Mutating a minibinder against a bacterial aldolase

The starting design is a helical minibinder of 73 residues, and the prediction cannot say with confidence how it sits on its target, 4-hydroxy-4-methyl-2-oxoglutarate aldolase from Gammaproteobacteria. All structures and binding outcomes here come from computation, and none has been measured.

Target sequence: MNTPDISDLYYSLPVIVDFNAYGKKDLVSGKIETVSCLNDNSKVREVLSTDGTNSILIVDGHASKEVALMGDKVAGIAKENKWEAVVINGYIRDVEHLHNIDLGIYALGTSPKKSNKENKGEISVDIQVQGVDIKPGYWAYIDQNGIIISPEELKINS

Starting binder sequence: MSEEDLIIVGEIQKEADKLILKKFGIEEGSPEARRLRNKRGNQKLDKYYELKEQGLSKEEIRERLIEYVESKQ

Folding the sequences together gives this model.
Amino acid sequence: MNTPDISDLYYSLPVIVDFNAYGKKDLVSGKIETVSCLNDNSKVREVLSTDGTNSILIVDGHASKEVALMGDKVAGIAKENKWEAVVINGYIRDVEHLHNIDLGIYALGTSPKKSNKENKGEISVDIQVQGVDIKPGYWAYIDQNGIIISPEELKINS
Amino acid sequence: MSEEDLIIVGEIQKEADKLILKKFGIEEGSPEARRLRNKRGNQKLDKYYELKEQGLSKEEIRERLIEYVESKQ
Repeated sequence: MNTPDISDLYYSLPVIVDFNAYGKKDLVSGKIETVSCLNDNSKVREVLSTDGTNSILIVDGHASKEVALMGDKVAGIAKENKWEAVVINGYIRDVEHLHNIDLGIYALGTSPKKSNKENKGEISVDIQVQGVDIKPGYWAYIDQNGIIISPEELKINS
Repeated sequence: MSEEDLIIVGEIQKEADKLILKKFGIEEGSPEARRLRNKRGNQKLDKYYELKEQGLSKEEIRERLIEYVESKQ
């Protein structure tokens, strides 16, 4: 079941759009973990270095265009740790390599600029993307059409 | 939260959104209509659970939730 089908069935679930897909994997779902950060990807790397089985990281980078919050190295770490996807409310780089990584990768766009690494940001906090409240432990359903946020796992395979 | 609850809230919100779209002349499928659907995000789900925990019937919940969705700007 893709995001248009989910959206038609579960009208109450909020939808986030205008994200671009960069990874090899699409049509993904998982339990949400969060990071909130501004121009510093230290916490993004930290979280993605932990076990991400059945999980999706949503990073609130506050839509900042100043730096890329993820490149091919961090995305590779996410794949190694079995993350289903990484969603960046912000910008990424190394996109020519990201297409080869079997990971869902979604972002607003690209920037060649390197992120700060000053150990700033917050992990497992409530975030807001496009006016949609997102809590750790919620579920995301994502493809190229958009991102759907649910407070609980949907039974969409029967 | 159950899938049934999500479907119920969705049906109620769809009914309320159609009334709002008609009232303000907003085209279905437009960017404006999408913003309306998302504007109350999780708040409508939180409101639904608040009403459900009060022990209200499904019909009472429907009426109050429609009013809630319509009253938000």

Each variant is made from, and compared with, the best design so far, called the template. Mutations are always in the binder.

Problem: How is predicted binding affected by I7E, in helix 1?

Solution: Negatively. A branched hydrophobic side chain becomes an acid, which may remove a useful nonpolar surface. Neither design docks convincingly, so no contact confirms this, and the starting design remains the template.

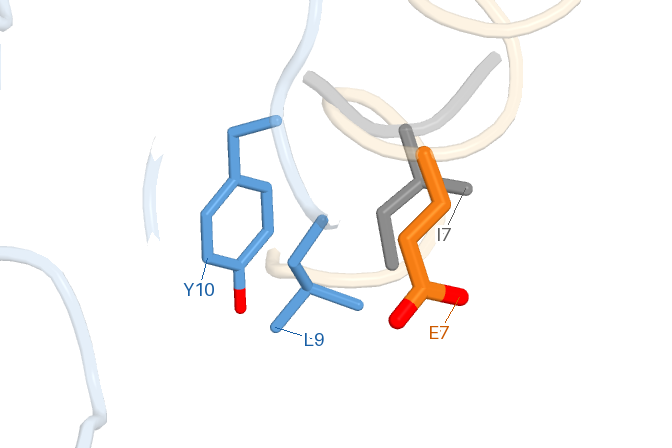
I7E near target L9 and Y10, with the old side chain in gray, the new one in orange and target residues in blue. Throughout, dashed lines are the polar contacts of just the one model drawn; the text goes by what most predictions agree on, which may be fewer bonds.

Problem: True or false: combining E3R, N38D and L45E weakens predicted binding.

Solution: True, it becomes weaker. The variant reverses a charge in helix 1 and adds acids to helices 2 and 3. With the placement uncertain before and after, the loss cannot be traced to any one mutation.

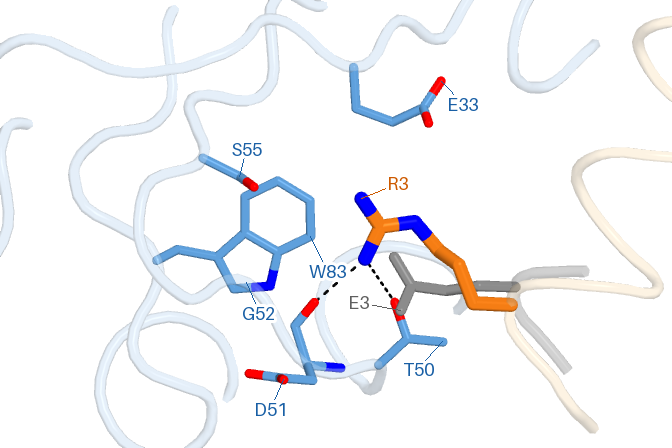
E3R, with the old binder overlaid on the new pose, near target E33, D51 and W83.

Problem: Up, down or flat: where does N38M, in helix 2, send modelled binding?

Solution: Flat. Trading a polar amide for a flexible, nonpolar methionine leaves the binder without a settled position, and the template stays.

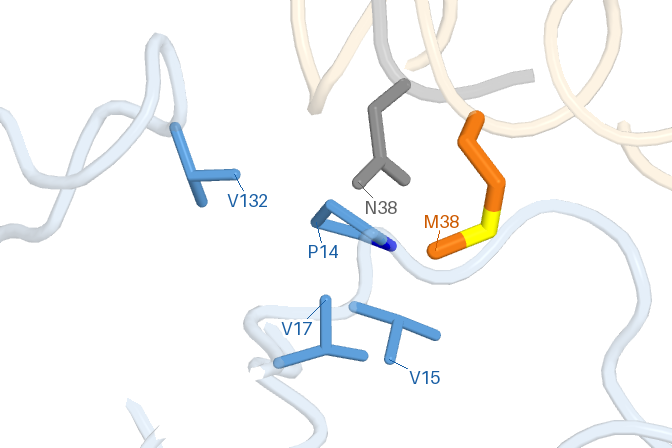
N38M beside target P14, V15, V17 and V132.

Problem: How do E3L and L45A together affect computed binding?

Solution: Positively. The binder now takes a definite pose, with L3 in helix 1 resting against target L154 and K155. Leucine plausibly suits both the neighbouring leucine and the hydrocarbon stem of the lysine. A45 in helix 3 makes no lasting contact, though shortening that side chain may also contribute. Both mutations enter the template.

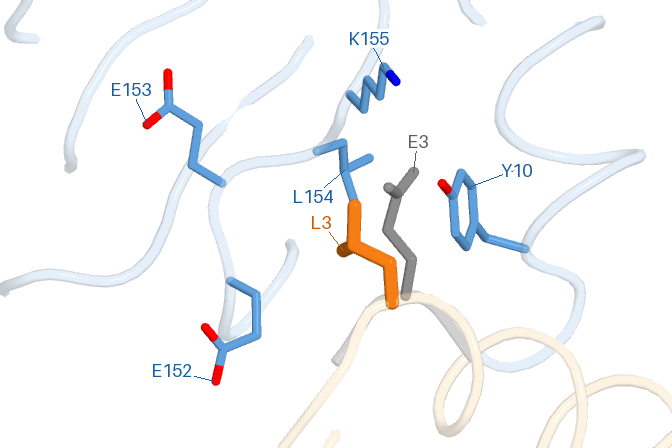
E3L near target Y10, L154 and K155.

Problem: True or false: L3E, L6M and I7K, all in helix 1, make a weaker predicted binder.

Solution: True, much weaker. In the template, L3 meets target L154 and K155, L6 meets target Y10 and E152, and I7 meets target L9 and Y10. The variant has no reliable pose. Putting charges into this hydrophobic strip is a likely cause, though the three effects are not separated.

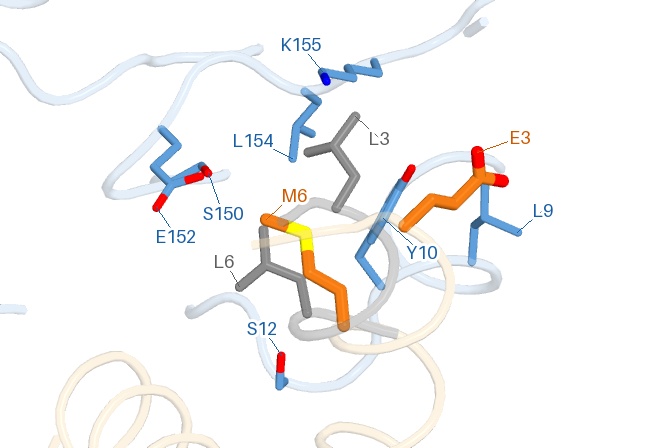
L6M and L3E near target Y10, E152, L154 and K155.

Problem: Up, down or flat: what does E70K, in helix 4, do to predicted binding?

Solution: Up, by a large margin. Neither the glutamate nor the lysine touches the target consistently, so contacts do not explain the gain. The charge reversal might act through long-range electrostatics or the binder's own fold. K70 joins the template.

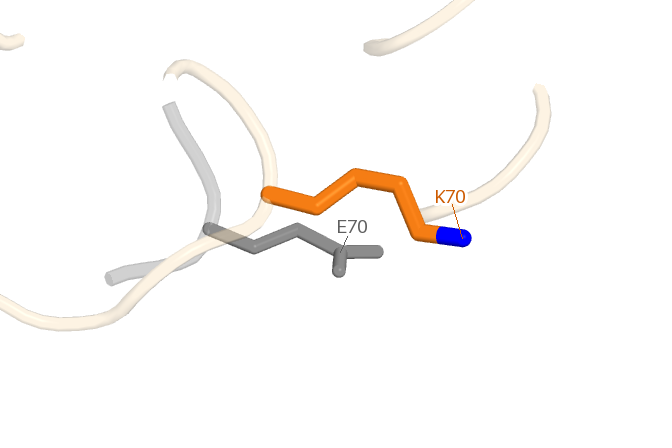
E70K, with the old binder overlaid on the new pose and no target residue close enough to draw.

Problem: How is modelled binding affected by L3E alone?

Solution: Very negatively. Glutamate lies against target Y10 and K155 and hydrogen-bonds to Y10 and the K155 backbone, but gives up leucine's contact with L154. Binder L6 also shifts from target Y10 to L13, and binder I7 loses target L9. The new hydrogen bonds apparently cannot repay the lost hydrophobic packing, so L3 stays.

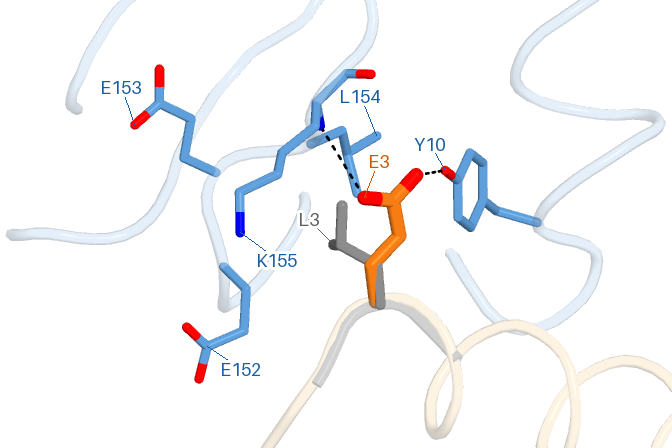
L3E beside target Y10, L154 and K155.

Problem: True or false: R34I in helix 2, paired with N42E in helix 3, lowers expected affinity.

Solution: True, and steeply. R34 has no persistent target partner, whereas N42 nestles against target P14 and P151 and hydrogen-bonds to the backbone of I149. With both replaced, the pose becomes uncertain. The contacts suggest position 42, but this pair alone cannot assign the blame.

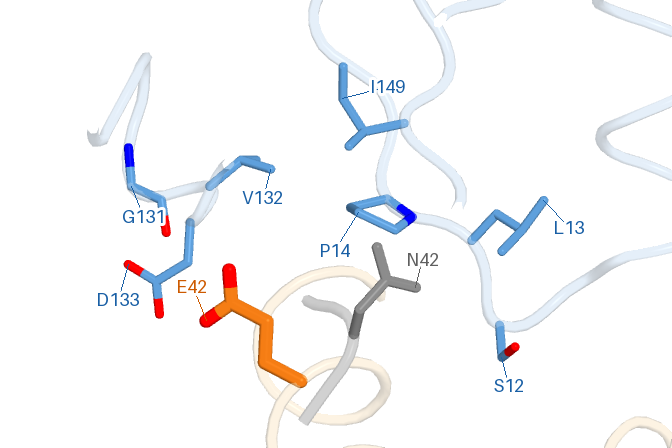
N42E, with the variant overlaid on the earlier pose, near target P14, V132 and I149.

Problem: Up, down or flat: how does predicted binding move with I7W and N42W?

Solution: Down. W7 keeps isoleucine's partners, target L9 and Y10. W42 spreads over target L13, P14, Y138 and P151 but lacks the hydrogen bond to I149. Elsewhere, helix 1 gains contacts with target Y10, Y11 and L13 while losing others with E152 and K155. The bulky rings may displace the binder enough to outweigh the added packing.

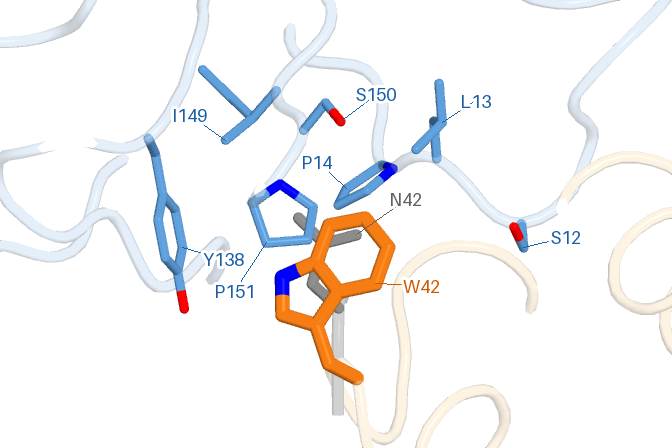
N42W among target L13, P14, Y138 and P151.

Problem: How is computed binding affected by L6I, D17S and R37N?

Solution: Negatively, to a large degree. The template's L6 lies against target Y10 and E152, and its D17 hydrogen-bonds to target Y11. Its R37 reaches from helix 2 to lean on Y11 and hydrogen-bond to target S7 and the backbones of S7 and Y11. The variant cannot be placed reliably. Serine and asparagine may be too short to maintain this network, and isoleucine's different branching could also matter.

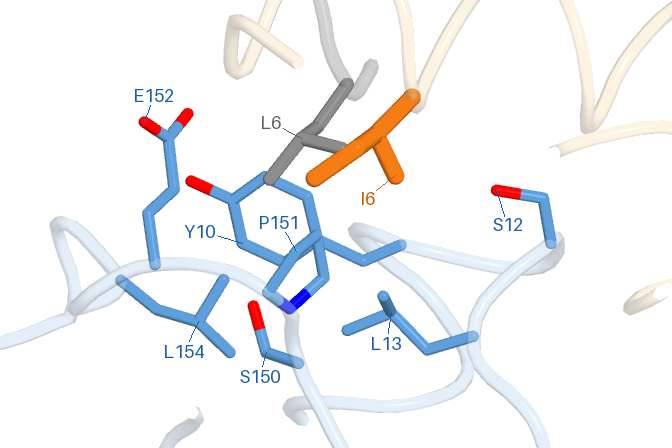
L6I near target Y10, L13 and E152.

Problem: True or false: N42E by itself weakens predicted binding.

Solution: True, severely. The defined pose disappears, and with it the contacts to target P14, P151 and I149. Asparagine can donate a hydrogen bond to a backbone carbonyl and a charged glutamate cannot, which may be decisive in this template.

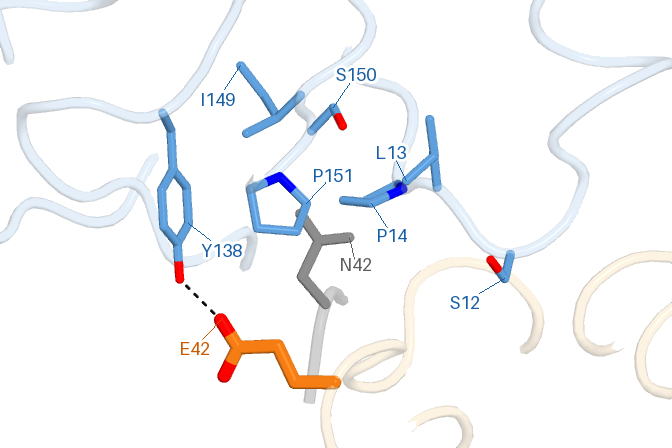
N42E among target P14, Y138, I149 and P151.

Problem: Up, down or flat: where does N42D take modelled binding?

Solution: Far down. Again the binder finds no dependable position. Aspartate is about the size of asparagine, so glutamate's extra length is unlikely to be the whole explanation. Negative charge, or losing the amide that bonds to target I149, fits both results.

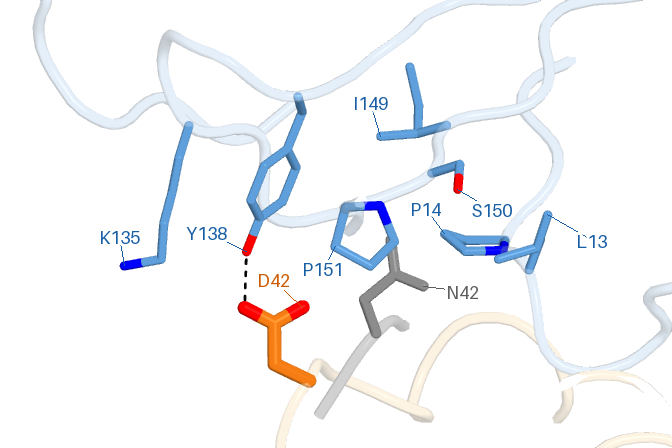
N42D near target P14, K135, Y138 and I149.

Problem: How does R34I alone affect expected binding?

Solution: Very negatively. The docking becomes uncertain even though R34 has no stable contact to lose, so the interface offers no direct explanation. Arginine might support helix 2 or a favorable overall charge in this template.

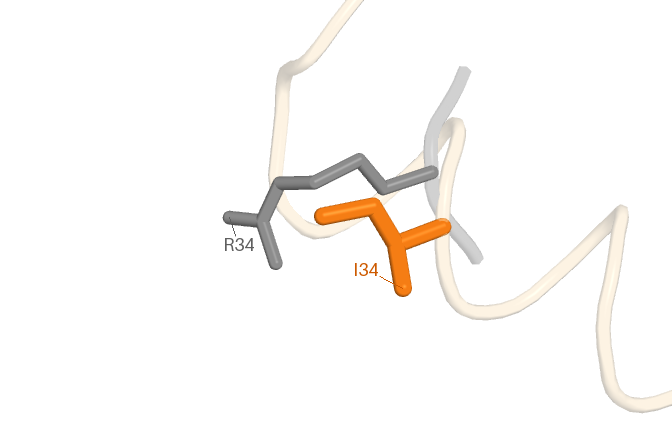
R34I, with no target residue close enough to draw.

Problem: True or false: L3R with Q43M gives a weaker binder in the prediction.

Solution: True, far weaker. A charged residue replaces the leucine that touches target L154 and K155, while helix 3 loses the glutamine that hydrogen-bonds to target D133. No clear pose remains. Either mutation could be responsible, although the result agrees with L3E in suggesting that position 3 tolerates charge poorly.

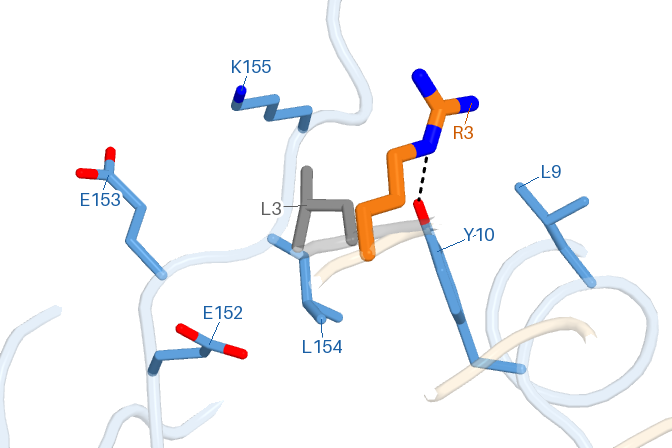
L3R near target Y10, E152, L154 and K155.

Problem: Up, down or flat: what do R34I, N42E and A45F together do to predicted binding?

Solution: Up. Positions 34 and 45 had no regular partners, but now I34 meets target V15 and V17, and F45 rests on target S12. E42 exchanges asparagine's contacts for a hydrogen bond to target Y138. The backbone of binder L6 gains a hydrogen bond to target S12, and binder R37 gains one to the target's L13 backbone. Binder D17 goes from hydrogen-bonding target Y11 to lying against it, and binder Q43 lets go of target D133.

R34I and N42E were very damaging on this same template, both singly and as a pair, so adding A45F is what reverses the result. The ring may seat the helices so that the other two side chains find partners, but its effect alone is untested. All three mutations enter the template.

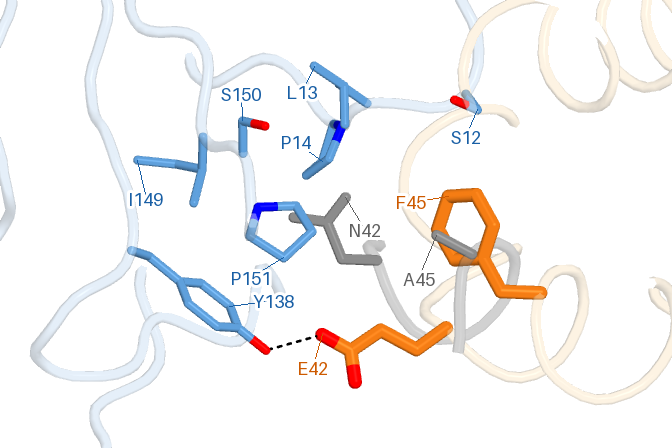
N42E and A45F near target S12, P14 and Y138.

Problem: How is modelled binding affected by L21R, in helix 1?

Solution: Positively. Leucine makes no sustained contact here, while the longer, polar arginine hydrogen-bonds to target Y11. Binder D17 also recovers its hydrogen bond to Y11, so a firmer hold on this tyrosine probably explains the gain. R21 is carried forward.

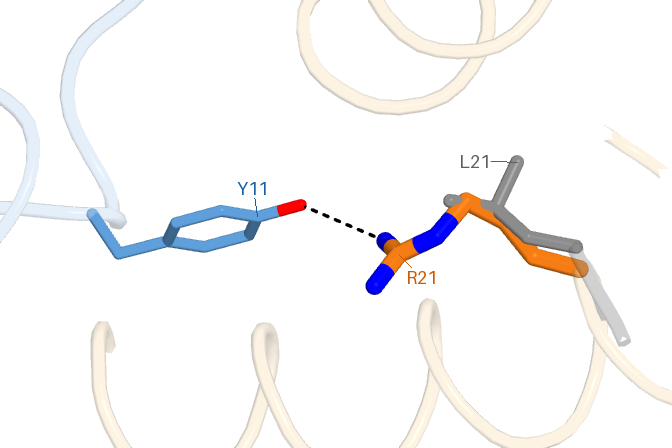
L21R beside target Y11.

Problem: True or false: R21K reduces predicted affinity.

Solution: True, greatly. The template's arginine bonds to target Y11, whereas the lysine variant has no trustworthy pose. Both are positive, so charge alone seems insufficient. Arginine's reach and its flat guanidinium group, with several hydrogen-bond donors, probably matter. The template keeps R21.

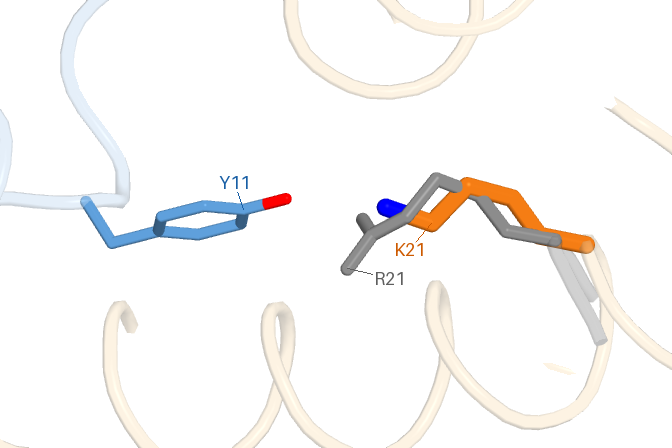
R21K beside target Y11.

The best design overall is the template produced by L21R. Relative to the start it carries E3L, L21R, R34I, N42E, L45F and E70K. It is predicted to bind far better, with a confidently modelled interface.

Final binder sequence: MSLEDLIIVGEIQKEADKLIRKKFGIEEGSPEAIRLRNKRGEQKFDKYYELKEQGLSKEEIRERLIEYVKSKQ

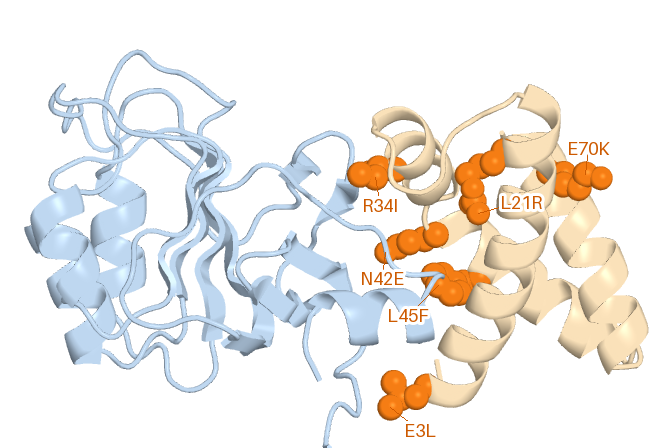
The whole final complex, with the target in pale blue, the binder in pale orange and side chains that differ from the start as orange spheres.

For this target, the predictions favor a hydrophobic strip early in helix 1, with binder L3 against target L154 and K155, L6 against target Y10, and I7 against target L9 and Y10. They also favor surrounding target Y11 with polar side chains. Binder Q13 and K14 pack against it, D17 and R21 hydrogen-bond to it, and R37 lies alongside while bonding to the nearby target backbone.

Helices 2 and 3 complete the interface. Binder I34 touches target V17, and binder N38 contacts target P14, V132 and the V15 backbone. Binder E42 bonds to target Y138, while binder K44 and F45 rest on target S12. These preferences depend on one another: with alanine at 45, the predictions favor R34 and N42, and I34 and E42 succeed only in the company of F45. Away from the contacts, lysine is strongly preferred to glutamate at position 70.

The predictions argue against charge at position 3 and probably at 7, against tryptophans at 7 and 42 together, and against lysine in place of R21. Shortening D17 and R37 also looks unfavorable, though it was tested only alongside L6I.